# A two-helix minibinder against a Bacillales Knr4/Smi1-like domain-containing protein

Target sequence: MKTTIWTEDDYLKLAPINDELIKKAEEVLNVKLPESYINLLKEQNGGTLRLDAHPTSEPNSWADDHVNISGLYGISFDENESSILESRYLIQEWEMPENLVLLSGDGHTWIALDYRNVAENPPVIFIDNEVEQIIELAPNFESFLQNLTTYNYDEE

Starting binder, 66 residues: ISNEEFAELYDDAVYIKKSLYKIIVYLKNNGGDKEIIRILTQIFNAVAPIVQIMLLERMLRRKAQQ

Predicted structure:
Amino acid sequence: MKTTIWTEDDYLKLAPINDELIKKAEEVLNVKLPESYINLLKEQNGGTLRLDAHPTSEPNSWADDHVNISGLYGISFDENESSILESRYLIQEWEMPENLVLLSGDGHTWIALDYRNVAENPPVIFIDNEVEQIIELAPNFESFLQNLTTYNYDEE
Amino acid sequence: ISNEEFAELYDDAVYIKKSLYKIIVYLKNNGGDKEIIRILTQIFNAVAPIVQIMLLERMLRRKAQQ
């Protein structure tokens, strides 16, 4: 039985995607999405994370040494669904830097792909809008996935 | 309920979620009761989807206003 990073909760889970929809999303966002993110979405198009924390070297509003990440957005063209395609709106509404793709968030803190200085395979950053804090979590999305951990773990 | 009132409730919900998370981390780091940690973790996990639904509703209300 394979272990997935996705939980059984499905409130962020979207209809399955394919290469055509991915290319369309990249065109709308005007970015090239990381292959590791695409592969993850082909397994399941968004959802909640079993490993729902990422280490940090800086204290932040979640904890001294990590941030909580409830889930990851997938791709949807339905405006009534949460999706990375809402990044432009959310950036404008919460006055975040341009050229980000928002992967997760709750309005006070966000996780994003940071295309500000690169066209492909961007770093993953944490943004806290209340104190204007930005922390780089990982140099790319593949490393971000590899670093995920949890503080909900009940192991002795 | 007005859009402004909804936005305030949404902000309160996010604050509660983050505060609950901080309590859970504190208890884990200070030898807190494992059963209390388990219960609080279950509550945190139940609040998370509510916050995401409220974020979406806030967005839809703001788009309709604009």
């Amino acid at each position: 039985m394979k272990t997935t990073i996705w939980t059984e909760d499905d409130y962020l889970k979207l209809a399955p995607i394919n290469d055509e929809l991915i290319k369309k999303a990249e065109e709308v966002l005007n970015v090239k999405l990381p292959e590791s993110y695409i592969n993850l979405l082909k397994e399941q198009n968004g959802g909640t994370l079993r490993l729902d924390a990422h280490p940090t070297s800086e204290p932040n509003s979640w904890a001294d040494d990590h941030v909580n990440i409830s889930g990851l957005y997938g791709i949807s063209f339905d405006e009534n669904e949460s999706s990375i395609l809402e990044s432009r709106y959310l950036i404008q509404e919460w006055e975040m830097p341009e050229n980000l793709v928002l992967l997760s968030g709750d309005g006070h803190t966000w996780i994003a792909l940071d295309y500000r200085n690169v066209a492909e395979n961007p770093p993953v950053i944490f943004i806290d809008n209340e104190v204007e804090q930005i922390i780089e979590l990982a140099p790319n999305f593949e490393s971000f996935l590899q670093n995920l951990t949890t503080y909900n773990y009940d192991e002795e | 309920i007005s859009n402004e009132e909804f936005a305030e409730l949404y902000d309160d919900a996010v604050y509660i979620k983050k505060s609950l998370y901080k309590i859970i981390v504190y208890l884990k780091n200070n030898g807190g009761d494992k059963e209390i940690i388990r219960i609080l973790t279950q509550i945190f996990n139940a609040v998370a989807p509510i916050v995401q639904i409220m974020l979406l509703e806030r967005m839809l209300r703001r788009k309709a206003q604009q």

The site on this Knr4/Smi1-like protein combines loops, strands and a helix. Binder helix 1 runs from target Asp106 and His108 to a surface formed by target Ser61, Trp62, His66 and Asn68. Binder helix 2 begins beside the target's acidic C-terminal tail, passes target Tyr11, and ends against the target helix bearing Glu86, Tyr89, Glu93 and Trp94.

Nothing here is measured: both the structures and the effects on binding are computed predictions. Each variant is made from the running best and compared with it. All substitutions are in the binder, and target residues are labelled as such.

## The end of helix 2 and the middle of helix 1

After R58L/K63E, the binder is predicted to show a large loss in affinity relative to the running best, here the starting design. Arg58 forms a salt bridge with target Glu93 and lies against target Trp94, while Lys63 pairs with target Glu86 and rests on target Tyr89. The variant cannot be placed reliably on the target. Removing two positive charges and adding a negative one beside an acidic helix is a likely cause, though the substitutions are not separated.

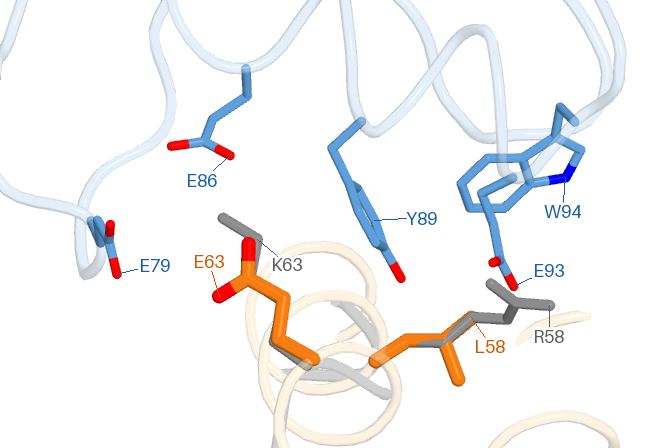
R58L/K63E laid onto the earlier pose near target Glu86, Tyr89, Glu93 and Trp94, with old side chains gray, new ones orange and target residues blue. Throughout, dashed lines are the polar contacts of just the one model drawn; the text follows the consensus of the predictions, so the two can differ.

For V14D/K18V, the predicted consequence for complex formation is a loss. Like the valine, Asp14 touches target Asp106 and His108, and it adds a hydrogen bond to the histidine, but its charge lies close to that of the aspartate. Val18 keeps the lysine's contact with target Trp62 and loses its hydrogen bond and packing with target Ser61. Repulsion, the lost contacts or both may outweigh a new salt bridge from Lys17 to target Asp106.

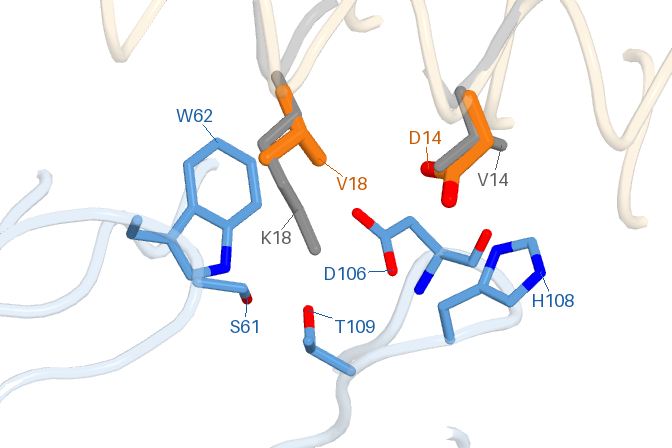
V14D/K18V with target Ser61, Trp62, Asp106 and His108.

## The target's C-terminal tail

T41Q/A48G: essentially no change in predicted binding. Gln41 keeps the threonine's contact with target Asn152 and reaches target Tyr153, hydrogen bonding to its backbone. Ala48 only grazes target Tyr11 and Ser70, so glycine has little contact to lose. The longer reach at position 41 brings no net benefit in this pair, and the starting design stays.

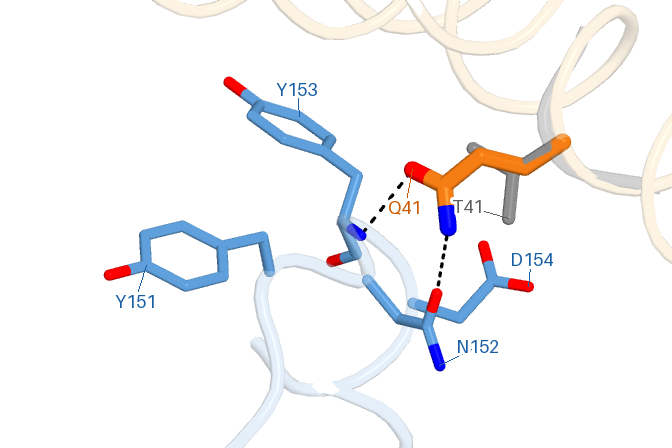
T41Q beside target Tyr151, Asn152, Tyr153 and Asp154.

After K28V/N45K, the binder is expected to show a gain in affinity over the running best. Lys28 lies against target Tyr151 and bonds to its backbone, whereas Val28 meets target Tyr153, as Tyr21 and Ile24 now do too. Asn45 hardly reaches target Asn152, but Lys45 forms a salt bridge with target Asp154. Both nonpolar packing and a complementary charge plausibly suit this aromatic, acidic tail. The two substitutions are carried forward together.

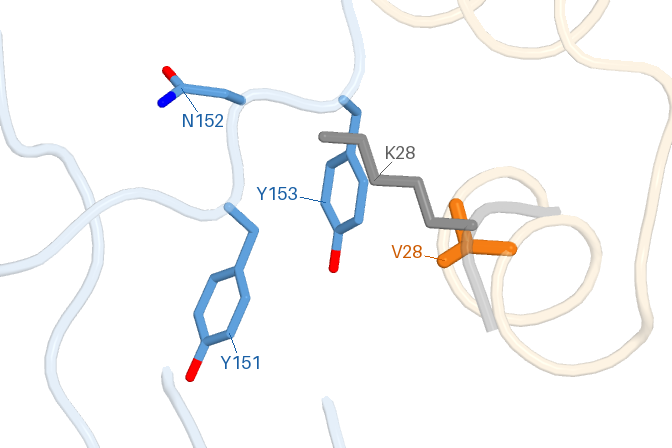
K28V beside target Tyr151, Asn152 and Tyr153.

## Around target Trp94 and Tyr11

L55H/R58K has a large loss as its computed consequence for complex formation. Leu55 nestles against target Trp94, Asp106 and Trp110, and Arg58 spans target Glu93 and Trp94. No dependable pose emerges for the variant. Histidine may be too polar for the tryptophans, and lysine keeps the charge but lacks arginine's flat guanidinium group; either could contribute.

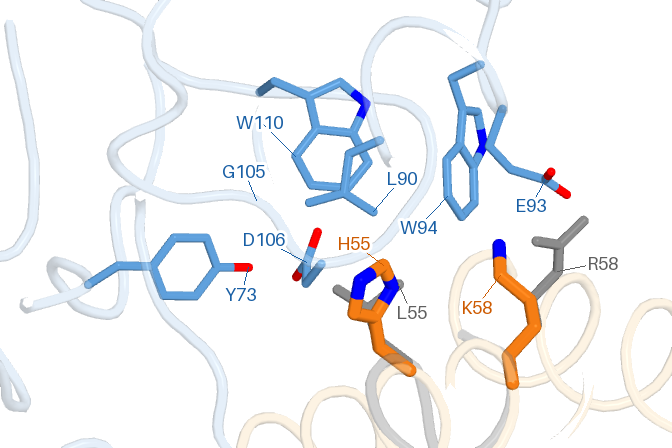
L55H/R58K laid onto the earlier pose, with target Glu93, Trp94, Asp106 and Trp110.

L55K: a much worse binder in the prediction. The leucine's contacts with target Trp94, Asp106 and Trp110 disappear, Lys55 finds no consistent partner, and the binder adopts a different pose. This single substitution isolates position 55. The likely problem is the cost of burying a charge against aromatic rings, even with an aspartate nearby.

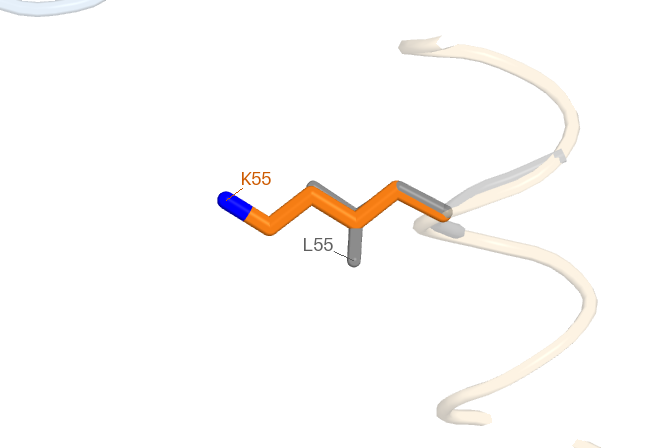
L55K with the old binder laid onto the new pose and no target residue near enough to draw.

After P49K, the modelled affinity falls below that of the running best. Lys49 retains the proline's contact with target Tyr11 and adds a backbone hydrogen bond to it, plus a salt bridge to target Asp9. Elsewhere, Tyr21 and Ile24 leave target Tyr153, and Lys18 loses its packing against target Ser61. The local additions may come at the expense of how helix 1 sits.

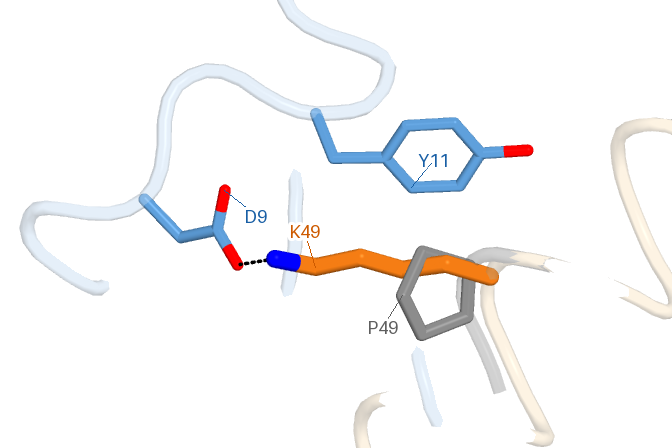
P49K with target Asp9 and Tyr11.

For Y10H, the predicted effect on complex formation is a gain. Tyr10 leans on target Trp94 and hydrogen bonds to the backbone of target Asp106 and Gly107; His10 keeps only the bond to target Asp106. Along helix 1, Asp11, Lys17 and Val25 gain packing against target His108, Trp62 and His66 respectively, while the Lys17 salt bridge and some contact with target Tyr153 go. The smaller ring may let the helix settle better, but the contacts give no clear explanation. His10 is carried forward.

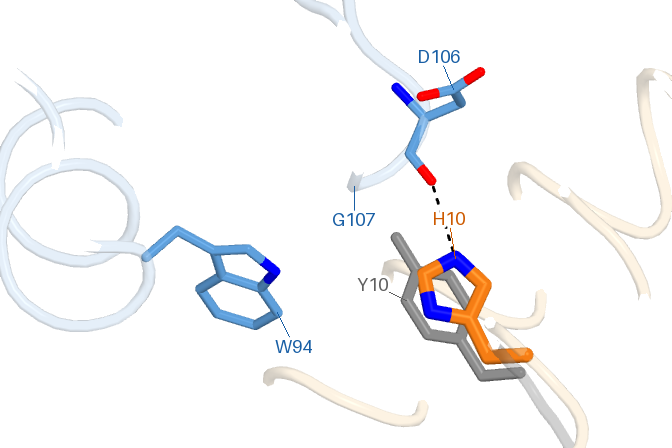
Y10H with target Trp94, Asp106 and Gly107.

## From the target's tail to its Trp62 surface

T41N: no appreciable change in computed binding. In the running best, Thr41 merely brushes target Tyr153. Asn41 hydrogen bonds to target Asn152, but an exposed bond of this kind may do little more than replace one to water. Thr41 stays.

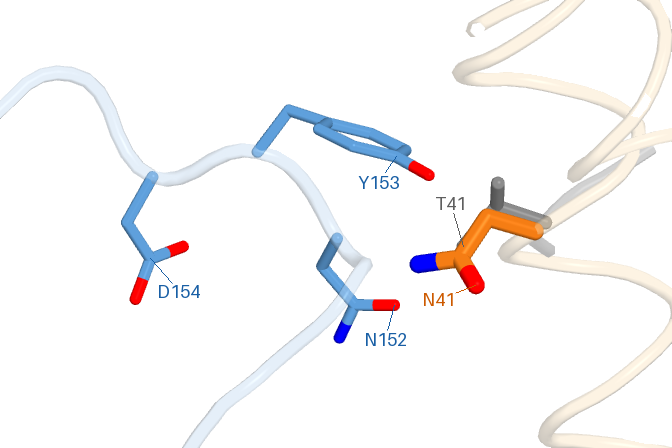
T41N with target Asn152, Tyr153 and Asp154.

After R38Q, the binder is predicted to show parity in affinity with the running best. Arg38 lies against target Glu155, whereas Gln38 has no lasting contact with the target. This peripheral contact appears to contribute little, and the substitution is not kept.

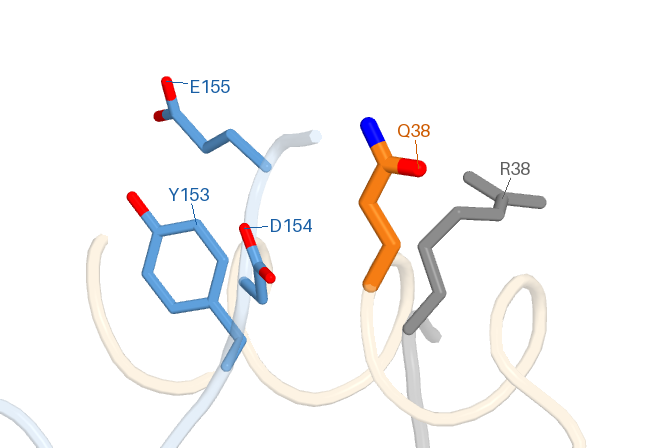
R38Q with target Tyr153, Asp154 and Glu155.

The modelled consequence of V28M/F44H for complex formation is a gain. Val28 has no stable target contact in the running best, and the longer Met28 reaches target Tyr153. Phe44 rests on target Trp62 and Asn68, which His44 only skims. Lys17 trades its contact with target Trp62 for a hydrogen bond to target Asn68, and Gln52 picks up target Leu12 and Tyr73. Methionine's reach or the room left by histidine could be responsible, and both are carried forward.

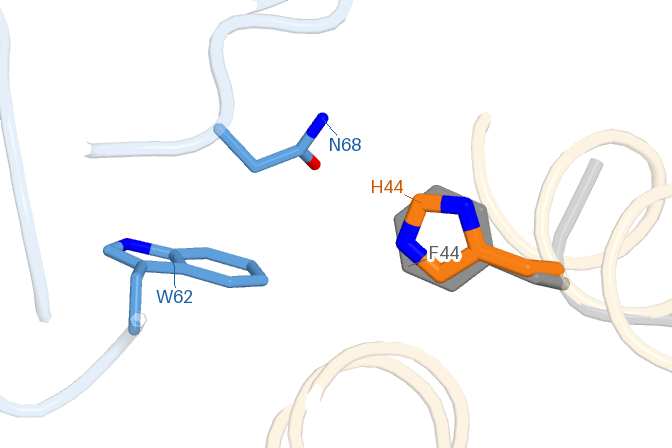
F44H with target Trp62 and Asn68.

Y21I/Q66W: a far worse predicted binder. Tyr21 covers target Trp62, His66 and Asn68 and hydrogen bonds to the histidine. Ile21 touches target Trp62, Asn68 and Tyr151 but misses the histidine, and neighbouring Lys17, Lys18 and Val25 also lose contacts. At the binder's C terminus, Gln66 hydrogen bonds to target Tyr89 and Glu93, while Trp66 finds no regular partner. Both ends of the interface lose polar contacts, so either substitution could be costly.

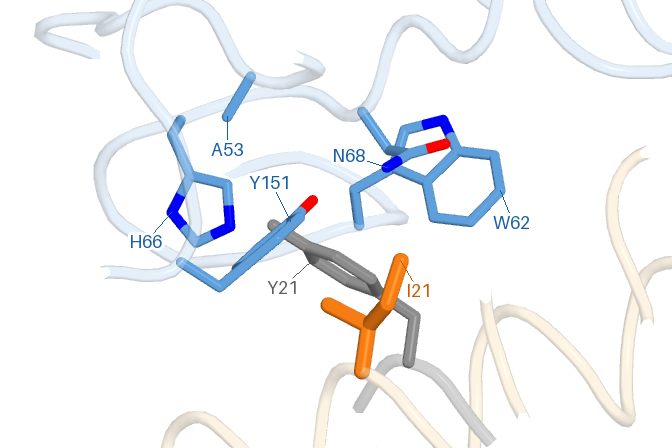
Y21I with target Trp62, His66, Asn68 and Tyr151.

## The target's Asp106 loop and its flanks

After H10Q, the expected affinity is about level with that of the running best. Gln10 makes the same hydrogen bond as histidine to the backbone of target Asp106, suggesting that a medium-sized polar side chain is enough here, with or without a ring. His10 stays.

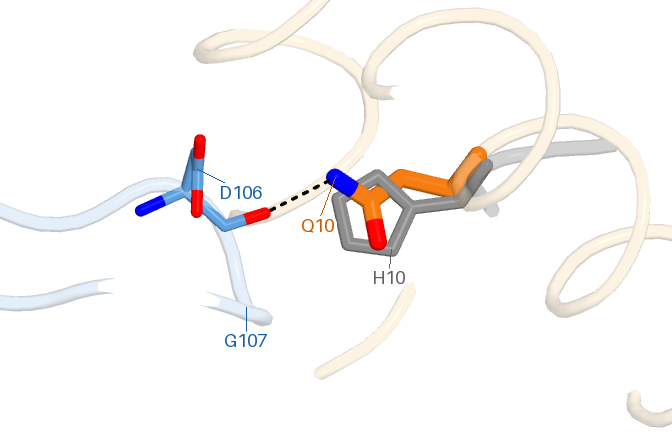
H10Q with target Asp106 and Gly107.

For Y21F/L55R, the computed effect on complex formation is a large loss. The variant has no trustworthy pose from which to read contacts. Phenylalanine lacks the hydroxyl with which Tyr21 can bond to target His66, and arginine brings a charge to where Leu55 meets target Trp94 and Trp110. By analogy with L55K, the arginine could be sufficient to explain the loss, leaving the cost of Y21F unknown.

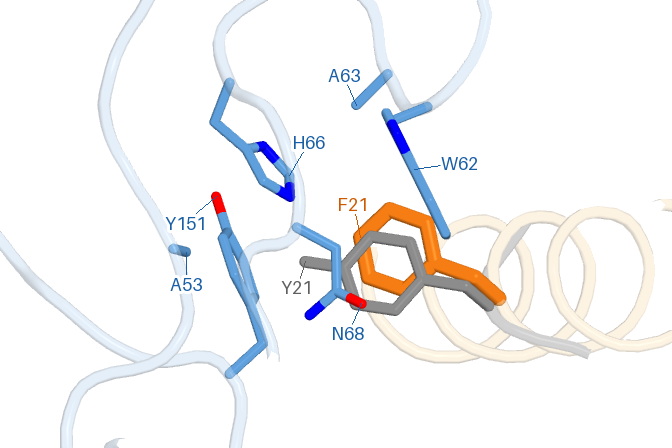
Y21F laid onto the earlier pose, with target Trp62, His66, Asn68 and Tyr151.

A48Y/P49I: a worse binder, as modelled. Where alanine scarcely meets the target, Tyr48 contacts target Leu12, Thr48, Ser70 and Gly71. Ile49 keeps the proline's contact with target Tyr11 and adds target Leu12. However, Tyr15, Val25 and Gln52 lose their packing against target His108, His66 and Tyr11 respectively. The added bulk may shift the binder away from a better fit.

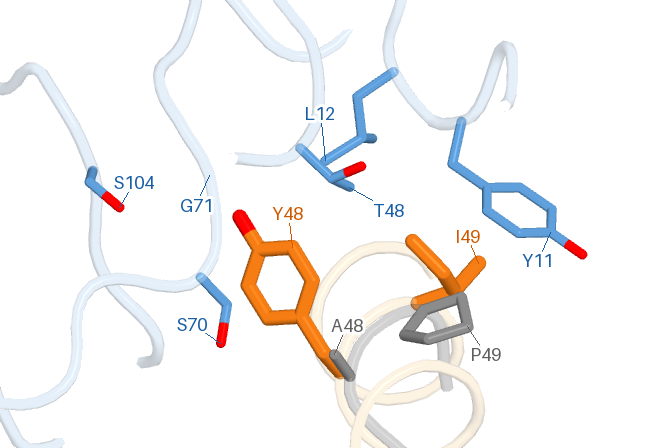
A48Y/P49I with target Tyr11, Leu12, Thr48, Ser70 and Gly71.

After L55Y/L56S, the binder is predicted to lose much of its affinity relative to the running best. Tyr55 keeps the leucine's partners and adds target Gly107. Ser56 exchanges packing against target Asn80 and Glu81 for a hydrogen bond to target Ser82. Nearby, Val51 leaves target Asp106, and Gln52 loses its hydrogen bonds to target Tyr73 and Gly105. Crowding by the ring and reduced packing at position 56 may both contribute.

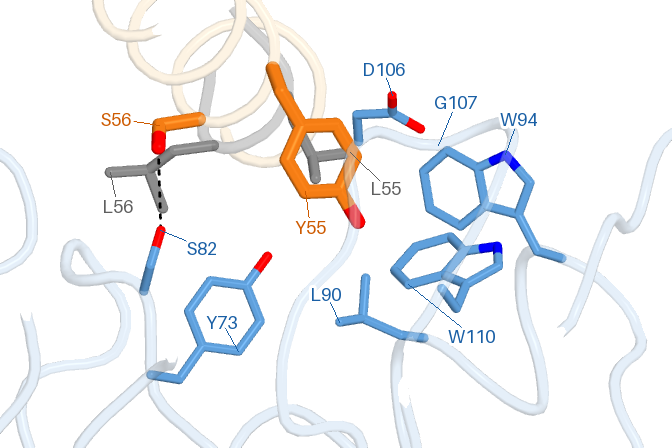
L55Y/L56S with target Tyr73, Ser82, Trp94, Asp106 and Trp110.

The expected consequence of V14A/K45M for complex formation is a loss. Ala14 still touches target His108 but, unlike valine, falls short of target Asp106. Met45 gives up the lysine's salt bridge to target Asp154 and its contact with target Asn152, with nothing in their place. Either loss could account for the outcome.

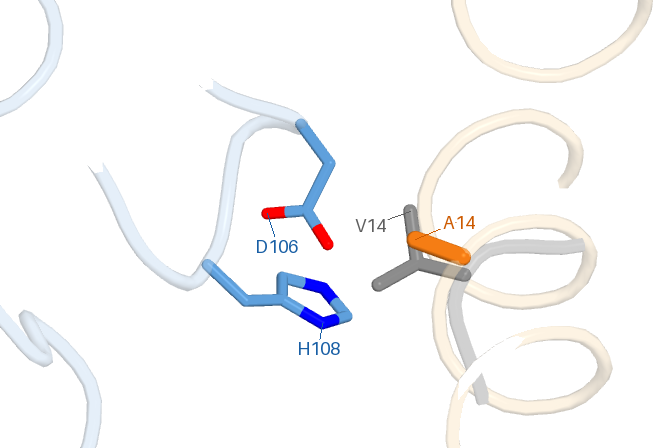
V14A with target Asp106 and His108.

L55K, made on the present running best: again a much worse predicted binder. Leucine's packing against target Trp94, Asp106 and Trp110 is gone, and in the altered pose Lys55 hydrogen bonds to target Thr150 instead. The substitutions adopted since the earlier L55K variant do not appear to make a charge tolerable here.

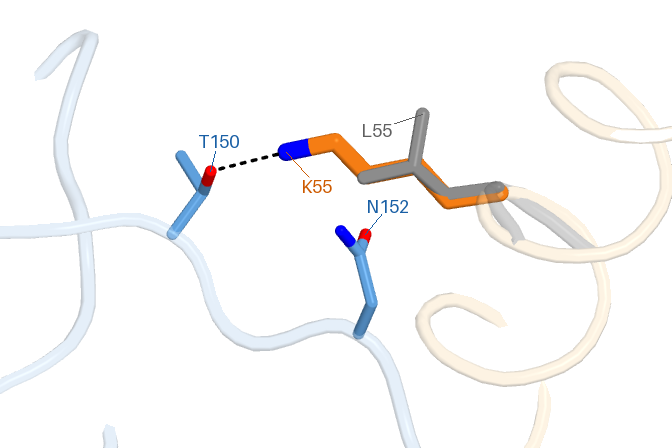
L55K with the old binder laid onto the new pose, beside target Thr150 and Asn152.

For K22D/L55Y, the predicted effect on complex formation is a loss. Position 22 only grazes target Ser61 and Trp62, as either lysine or aspartate. Tyr55 spreads over target Leu90, Trp94 and Gly105 to Gly107 and hydrogen bonds to target Trp110, while Val25, Val51 and Gln52 each lose packing. Tyrosine may again be too large, though it is not tested alone. The milder loss than with L55Y/L56S hints that Leu56 also matters.

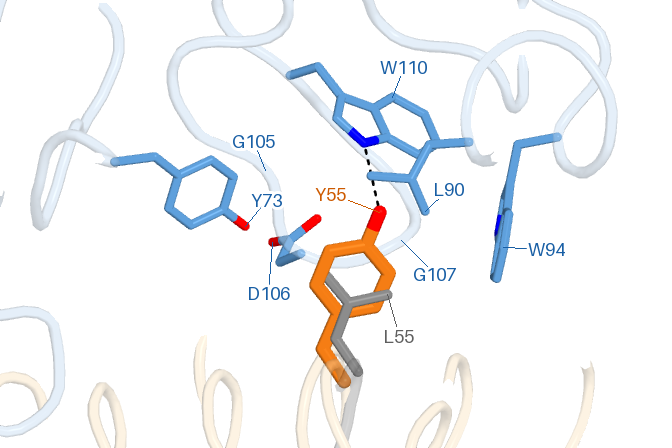
L55Y with target Leu90, Trp94, Gly105, Asp106, Gly107 and Trp110.

## The whole interface

The best design overall is the V28M/F44H variant, which differs from the start by Y10H/K28M/F44H/N45K. It is predicted to bind far better than the starting design, and its interface is modelled with confidence.

Final sequence: ISNEEFAELHDDAVYIKKSLYKIIVYLMNNGGDKEIIRILTQIHKAVAPIVQIMLLERMLRRKAQQ

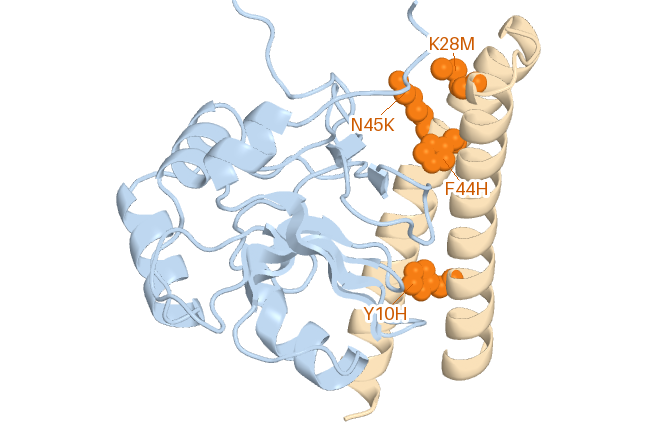
The final complex, with the target pale blue, the binder pale orange and the side chains of Y10H/K28M/F44H/N45K as orange spheres.

The predictions most clearly favor a medium-sized nonpolar side chain at binder position 55, where leucine fits against target Trp94 and Trp110. Around it, they favor keeping Gln52 for its hydrogen bonds, Leu56 for packing, and positive Arg58, Arg62 and Lys63 along the acidic target helix, followed by polar Gln66.

On helix 1, the preferred arrangement has histidine or glutamine at position 10, valine at 14 against target Asp106 and His108, lysine at 18 by target Ser61, and tyrosine at 21 bonding to target His66. Toward the tail, it has nonpolar Met28 on target Tyr153 and positive Lys45 opposite target Asp154, with His44 alongside. Apart from position 10, these preferences rest on paired substitutions and are less certain. Positions 38 and 41 tolerate the polar replacements tried.

The predictions disfavor a positive charge at position 55, and probably a large ring there, acidic residues facing target Asp106 or Glu86, and extra bulk at positions 48 and 49. Added local contacts are a poor guide on their own, since several variants that make them lose contacts elsewhere and are predicted to bind less well.